Tuning a minibinder against the nonribosomal peptide synthetase ecdA

The target was the nonribosomal peptide synthetase ecdA, represented by a sequence that may be a single domain of it. Its binding site was a mostly helical surface, with aromatic and aliphatic side chains interspersed among polar ones.

Target sequence: MTPMEEFSTFTWMDLSEPPEWNDVEACIKFLGEKGVVIDDVKCFDQVTNLKRFTERCNRDEEFSGLQVHQKWTKYFEKAKSIACYLELLNIAQFVFALSSHNANVERVSH

The binder was a 75-residue minibinder that met this surface with two helices and the loop between them.

Starting binder sequence: QSLREQVELMMAQYEKKAELVERIAESMGFSPKETKSMVKAFKSFSEEMFKFLLKLAEEEEEEEEEEEEEEEEEQ

A model of the two together, with the target as the first chain:
């Protein structure tokens, strides 16, 4: 898998559309191959919760116009327990770091 | 399993996760300079995230204390 293909598996995190499990699962598989352990069963439940949140909030033009990090902050503030998003948070730590230099997905170093 | 306890568990894994970011960046073909930048971003993200989550945990604990006090007064 090339770096460009790997970045394409992260696009669901922008929350422009409700996330689908297949996209998140591909991201988890990539991270797992690199040594990052994500609990699939817990993550499935958390993605289900995130999907419902995103479906509701994307009906609001104000929410749809937020930056990605603002959308995630609102989700974390709404959850009463970190167990509702712990695996998602673990994914975000790695994905945001790996994407930090490549906001436009334009550069891959050899 | 309180919010604070879960955040503390994540903090305990912080250094191992930083090492993983470095190895992942190297396996993806990034230069040493780019790799250092990604590790720095991971640490910055993680530190801000922990501060945010610890603040939420403190607020949750304060709300629980207020609710318990109100219930005791009603009894």
């Amino acid at each position: 898998m090339t770096p460009m293909e790997e970045f394409s598996t992260f696009t669901w995190m922008d929350l422009s559309e409700p996330p689908e499990w297949n996209d998140v699962e591909a991201c988890i598989k990539f991270l797992g191959e690199k040594g990052v352990v994500i609990d699939d069963v817990k993550c499935f439940d958390q993605v289900t919760n995130l999907k419902r949140f995103t479906e509701r909030c994307n009906r609001d033009e104000e929410f749809s116009g937020l930056q990605v990090h603002q959308k995630w902050t609102k989700y974390f503030e709404k959850a009463k327990s970190i167990a509702c998003y712990l695996e998602l948070l673990n994914i975000a730590q790695f994905v945001f770091a790996l994407s930090s230099h490549n906001a436009n997905v334009e550069r891959v170093s050899h | 399993q309180s919010l604070r306890e879960q955040v503390e568990l994540m903090m305990a894994q912080y250094e191992k996760k930083a090492e993983l970011v470095e190895r992942i960046a190297e396996s993806m073909g990034f230069s040493p300079k780019e790799t250092k930048s990604m590790v720095k971003a991971f640490k910055s993200f993680s530190e801000e995230m922990f501060k945010f989550l610890l603040k939420l945990a403190e607020e949750e604990e304060e709300e629980e204390e207020e609710e318990e006090e109100e219930e005791e007064e009603e009894q």

Every structure and binding effect described here was predicted by computation, not measured. At each step a script introduced mutations into the best design so far, called the incumbent. All mutations were in the binder.

The first step was I24D. Against the incumbent, it was predicted to leave a far poorer binder. I24, on the binder's first helix, had rested against the target's F30, K34 and L98, and with aspartate there the complex could not be modelled reliably. The likely cause was the cost of stripping water from a charged group to place it in a largely greasy patch.

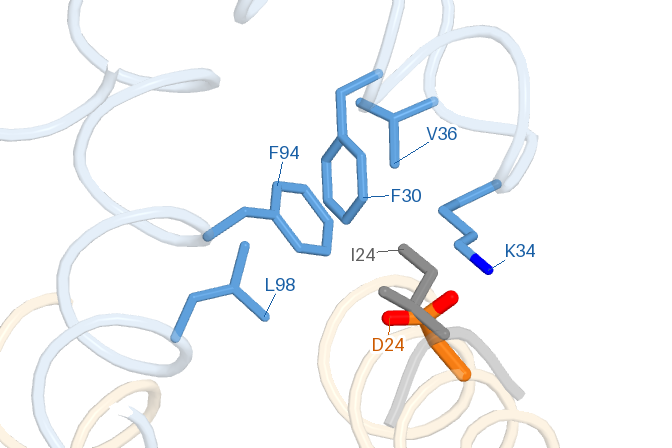
I24D is shown beside target F30, K34, F94 and L98, with the old side chain gray, the new one orange and the target's residues blue. Each close-up shows one of several predicted models, with close polar atoms joined by dashes; the text goes by what most predictions agree on, which may be fewer bonds.

Next came L3Y, and honestly, the mutant looked like a wash in the prediction. L3, near the start of the binder's first helix, had touched target I82. Tyrosine kept that contact and also reached target S81, but the extra reach apparently bought little, and leucine stayed.

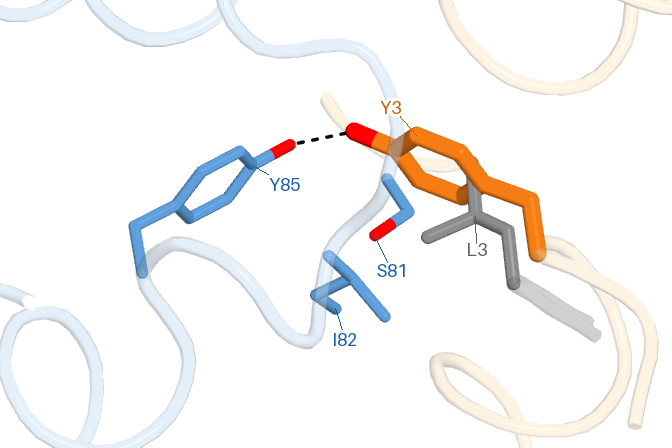
L3Y is shown with target S81, I82 and Y85.

When it came to V21S and F52Y together, predicted binding got worse. V21 on the binder's first helix had lain against target F94, and F52 on its second helix against target F76 and E77. The double mutant had no dependable placement on the target. Serine may have weakened a hydrophobic contact, or the tyrosine hydroxyl may have fitted badly, but the effects could not be separated.

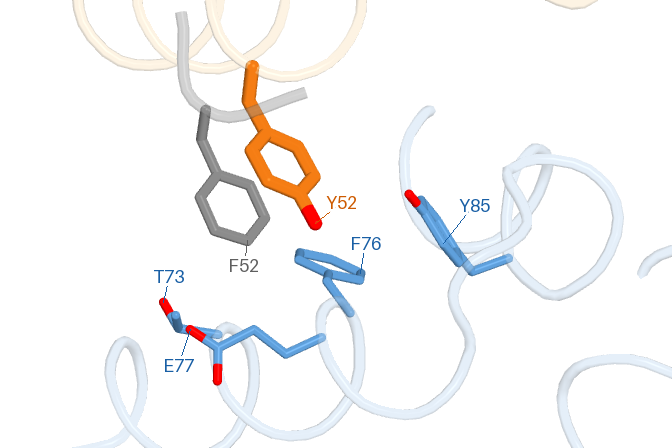
F52Y is shown with target T73, F76, E77 and Y85.

So, the Q6M variant versus the incumbent: they were expected to bind about the same. Q6 on the binder's first helix had contacted target I82, and methionine added target L86. Elsewhere, binder M28 lost target E6 and binder L53 lost target Y85, so gains and losses may have cancelled. The starting design remained the incumbent.

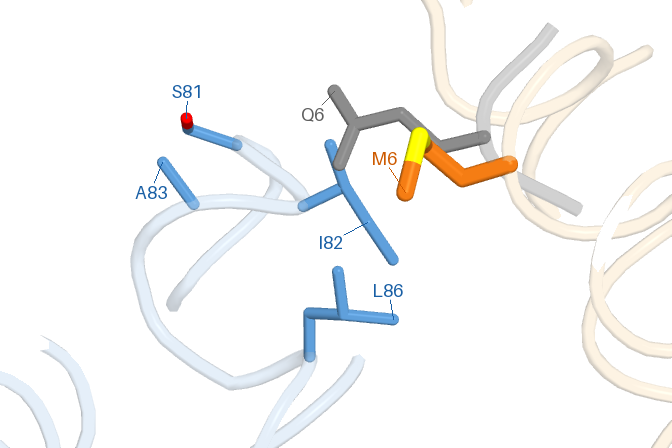
Q6M is shown with target S81, I82, A83 and L86.

By the model's reckoning, the variant carrying E34Q and M38N was a stronger binder, and it became the incumbent. Both positions lay on the binder's second helix. E34 had only grazed target R107, whereas glutamine settled against target H101. M38 had leaned on target L98 and H101, whereas asparagine formed a hydrogen bond to the backbone of target A97, a job well suited to a short amide. Binder I24 also gained target F94, and binder M28 gained target L98. This step alone could not divide the credit between the mutations.

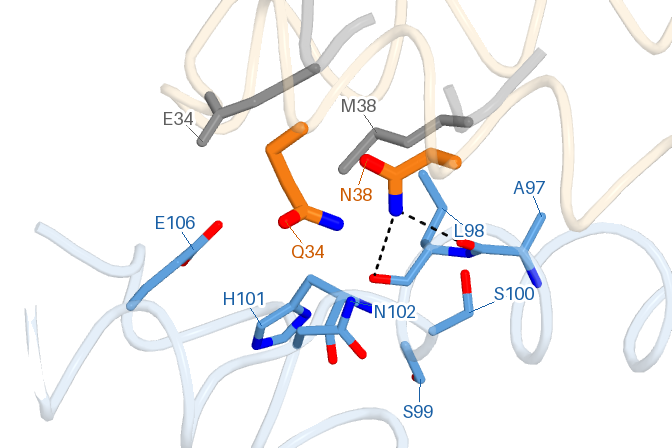
M38N and E34Q are shown with target A97, L98, S100 and H101.

I24D was then tried in this new background, where it was predicted to leave a far poorer binder than the incumbent. The binder's isoleucine had been nestled among target F30, K34, F94 and L98, and aspartate again gave no trustworthy complex. Any attraction to the target's lysine seemed unable to pay for putting a charge among those hydrophobic neighbours.

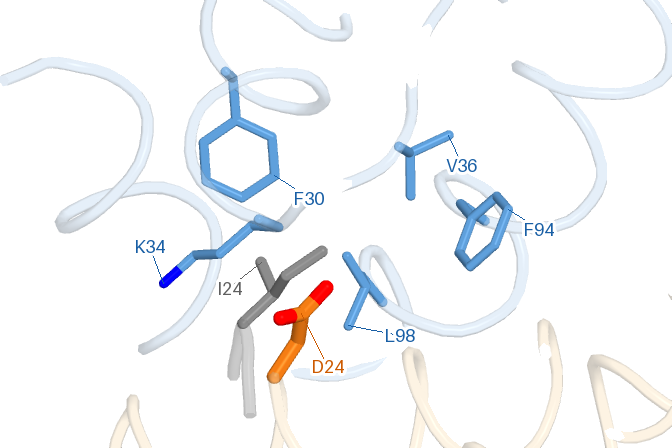
I24D is shown with target F30, K34, V36, F94 and L98.

The L20Y mutant, frankly, looked like a draw in the computed comparison. L20 on the binder's first helix had touched target F94. Tyrosine held on to it and extended to target V36, while binder I24 lost its own contact with F94. The larger ring may simply have traded one contact for another, and it was not kept.

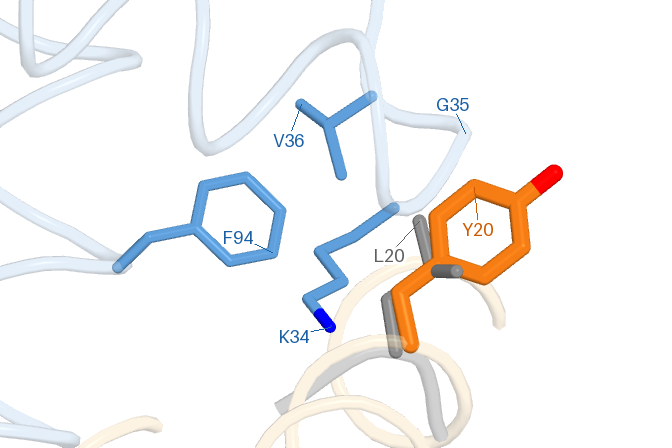
L20Y is shown with target K34, G35, V36 and F94.

As for F30Y, modelled binding to the target got better, and the mutation was carried forward. In the incumbent, the binder's F30 had reached from the connecting loop to target H101. Tyrosine instead made a hydrogen bond to the backbone of target L98. Since these side chains differ only by a hydroxyl, that bond was a plausible source of the gain, and it engaged the same stretch of target backbone as binder N38. The loss of binder F42's contact with target A97 did not prevent the improvement.

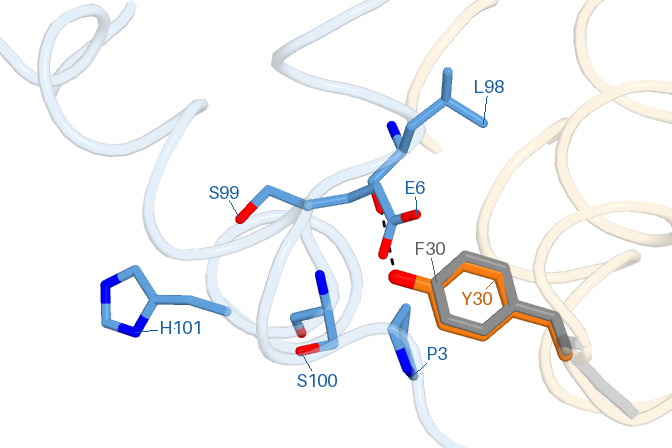
F30Y is shown with target P3, E6, L98, S99 and H101.

Then the L3F variant versus the incumbent: the variant was predicted to bind more weakly. Phenylalanine touched target I82 just as leucine had. Binder M28 even gained target F7, and binder N38 and F42 both came to rest on target A97. The contacts did not explain the decline.

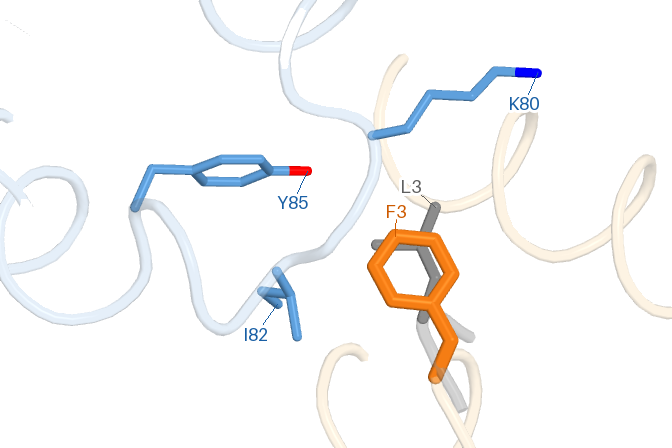
L3F is shown with target K80, I82 and Y85.

In the model's estimate, the Q6L variant was a weaker binder than the incumbent. Leucine kept glutamine's contact with target I82, and binder F42 regained target A97, but binder M49 lost target T73 and binder L53 lost target F76 and Y85. Methionine had been tolerated here earlier, so hydrophobicity alone was an unlikely culprit. The branched leucine may have shifted how the second helix sat.

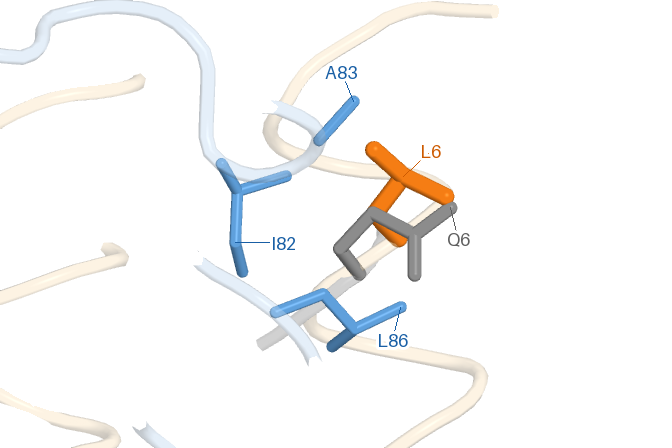
Q6L is shown with target I82, A83 and L86.

Against the incumbent, M28Q with F52H was predicted to make a far poorer binder. M28, at the end of the binder's first helix, had contacted target E6, F30 and L98, while glutamine lay against target P3 and F7 instead. At binder position 52, histidine kept target E77 but gave up T73. Binder M49 also lost target T73, and binder L53 lost target F76. Making both positions more polar probably loosened the packing of both helices, though neither mutation could be blamed alone.

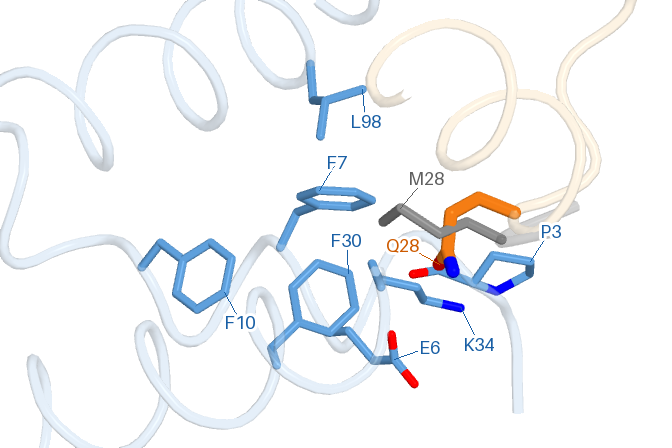
M28Q is shown with target P3, E6, F7, F30 and L98.

The next step, N38M, restored the starting residue, and honestly, the prediction looked like a large setback. Methionine returned to target L98 and H101, and the hydrogen bond to the backbone of target A97 disappeared. Despite some new contacts elsewhere, binder I24 lost target F30 and F94, and binder M28 lost target L98. Because binder Q34 stayed in place, this step showed that asparagine mattered in its own right in this background, perhaps because its bond also helped seat the first helix.

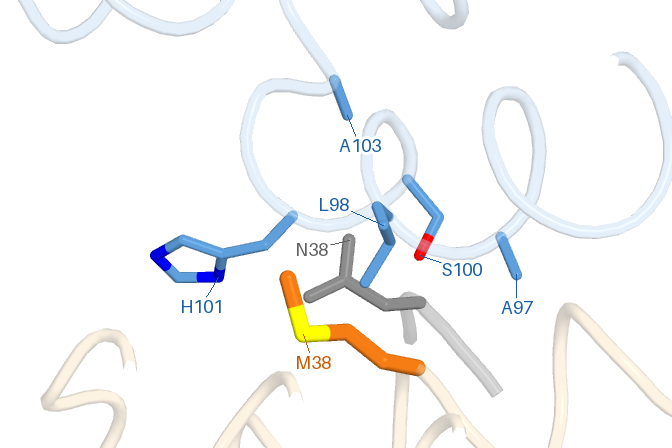
N38M is shown with target A97, L98, S100 and H101.

Now, with M49V, computed binding got worse. M49 on the binder's second helix had stretched across target H69, T73, F76 and L89. Valine reached only L89, and binder L53 lost target F76 as well. The short, beta-branched valine probably could not span the surface that a long, flexible methionine had covered, and it is also less comfortable in a helix.

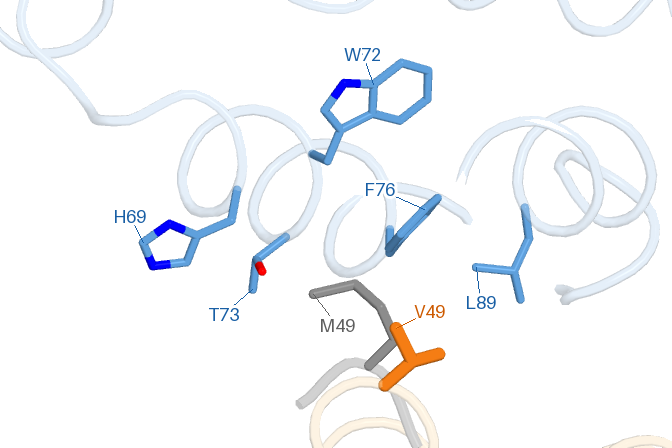
M49V is shown with target H69, T73, F76 and L89.

So, the F42S variant versus the incumbent: the variant was expected to bind far more weakly. F42 on the binder's second helix had lain against target Q93, and with serine no convincing bound arrangement emerged. That modest contact hardly accounted for so large a loss. The ring may also have shielded nearby hydrogen bonds or braced the binder's own helices.

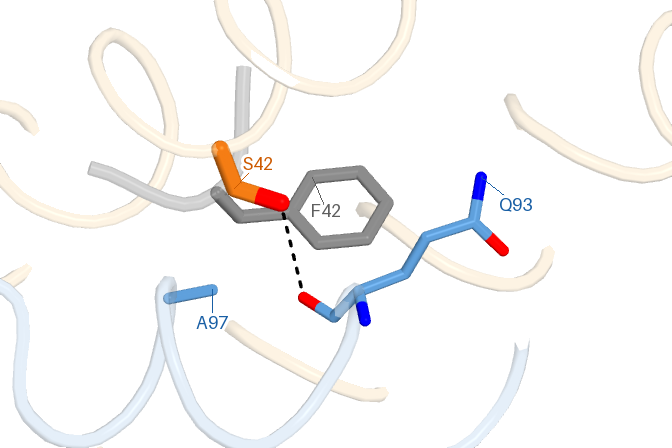
F42S is shown with target Q93 and A97.

By the model's reckoning, the F52L variant was a stronger binder, and it took over as incumbent. Phenylalanine had been touching target T73 and E77, and leucine kept these while adding target F76. Binder M10 gained target N90, binder A41 gained target F96 and binder F45 gained target W72, although binder L3 and Q6 let go of target I82. A smaller side chain that was still hydrophobic may have let the second helix settle more snugly. The tyrosine and histidine results fitted that reading, though each had come with another mutation.

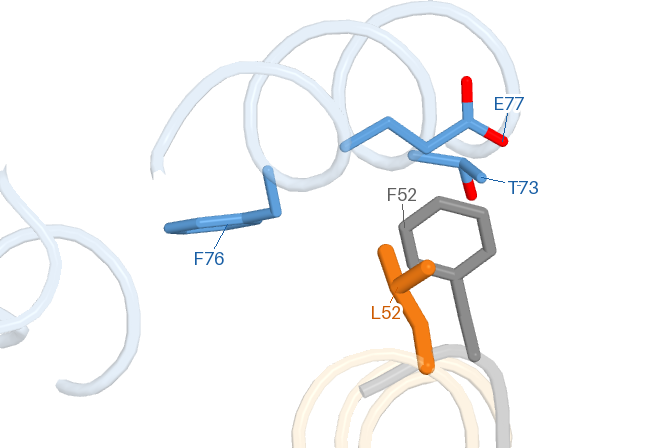
F52L is shown with target T73, F76 and E77.

Set against the incumbent, F45W was predicted to leave a far poorer binder. F45 on the binder's second helix had been surrounded by target M13, H69, W72, A92, Q93 and F96. Tryptophan retained only H69, Q93 and F96. Among other shifts, binder E48 lost its hydrogen bond to target H69, and binder A41 parted from target F96. The pocket seemed already full with phenylalanine, so the bulkier indole probably pushed the helix out of position.

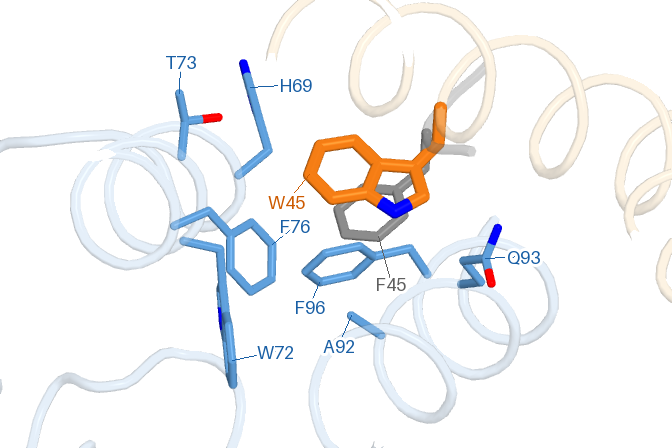
F45W is shown with target H69, W72, A92, Q93 and F96.

The mutant combining K17A and A41I, frankly, looked like a long step backward in the model. K17 on the binder's first helix had hydrogen-bonded to target N90 and Q93 while lying along target F94, whereas alanine merely brushed F94. On the second helix, isoleucine exchanged alanine's contact with target F96 for target A97 and V105. The hydrogen bonds from binder N38 to the target A97 backbone and from binder E48 to target H69 also vanished. Losing the lysine, crowding at position 41, or both could have been responsible.

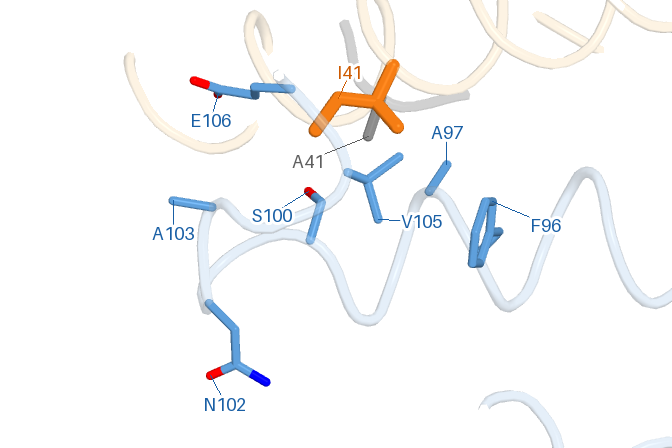
A41I is shown with target F96, A97, S100 and V105.

The best design overall carried F30Y, E34Q, M38N and F52L. It was predicted to bind far better than the starting design, and its interface was modelled with confidence.

Final binder sequence: QSLREQVELMMAQYEKKAELVERIAESMGYSPKQTKSNVKAFKSFSEEMFKLLLKLAEEEEEEEEEEEEEEEEEQ

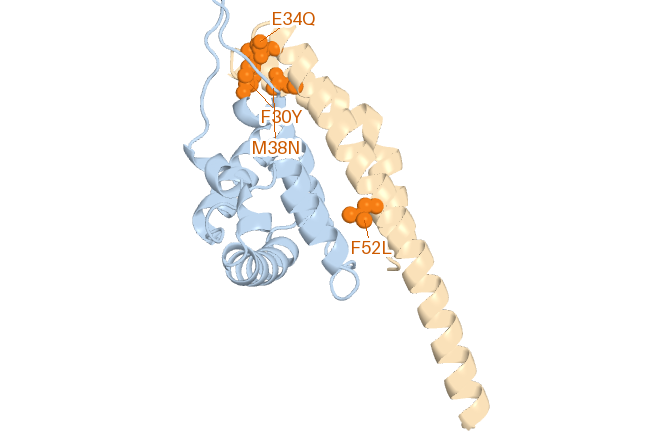
The whole final complex is shown with the target pale blue, the binder pale orange and the side chains that differ from the start as orange spheres.

Taken together, the predictions favored hydrophobic side chains of well-matched size along both binder helices. On the first, that meant isoleucine at 24 against target F30, F94 and L98. On the second, it meant phenylalanine at 42 against target Q93, phenylalanine at 45 in the pocket lined by target W72 and F96, and a long methionine at 49 with a compact leucine at 52 over target T73 and F76.

They also favored polar groups able to reach the target backbone at A97 and L98, supplied by asparagine at binder position 38 and tyrosine at 30. Binder K17, V21, M28, Q34 and a small residue at 41 seemed worth keeping, though the evidence for each came only from paired mutations. The predictions disfavored aspartate at binder position 24, methionine at 38, serine at 42, tryptophan at 45 and valine at 49, and they gave no reward for the larger or greasier side chains tried at 3, 6 and 20.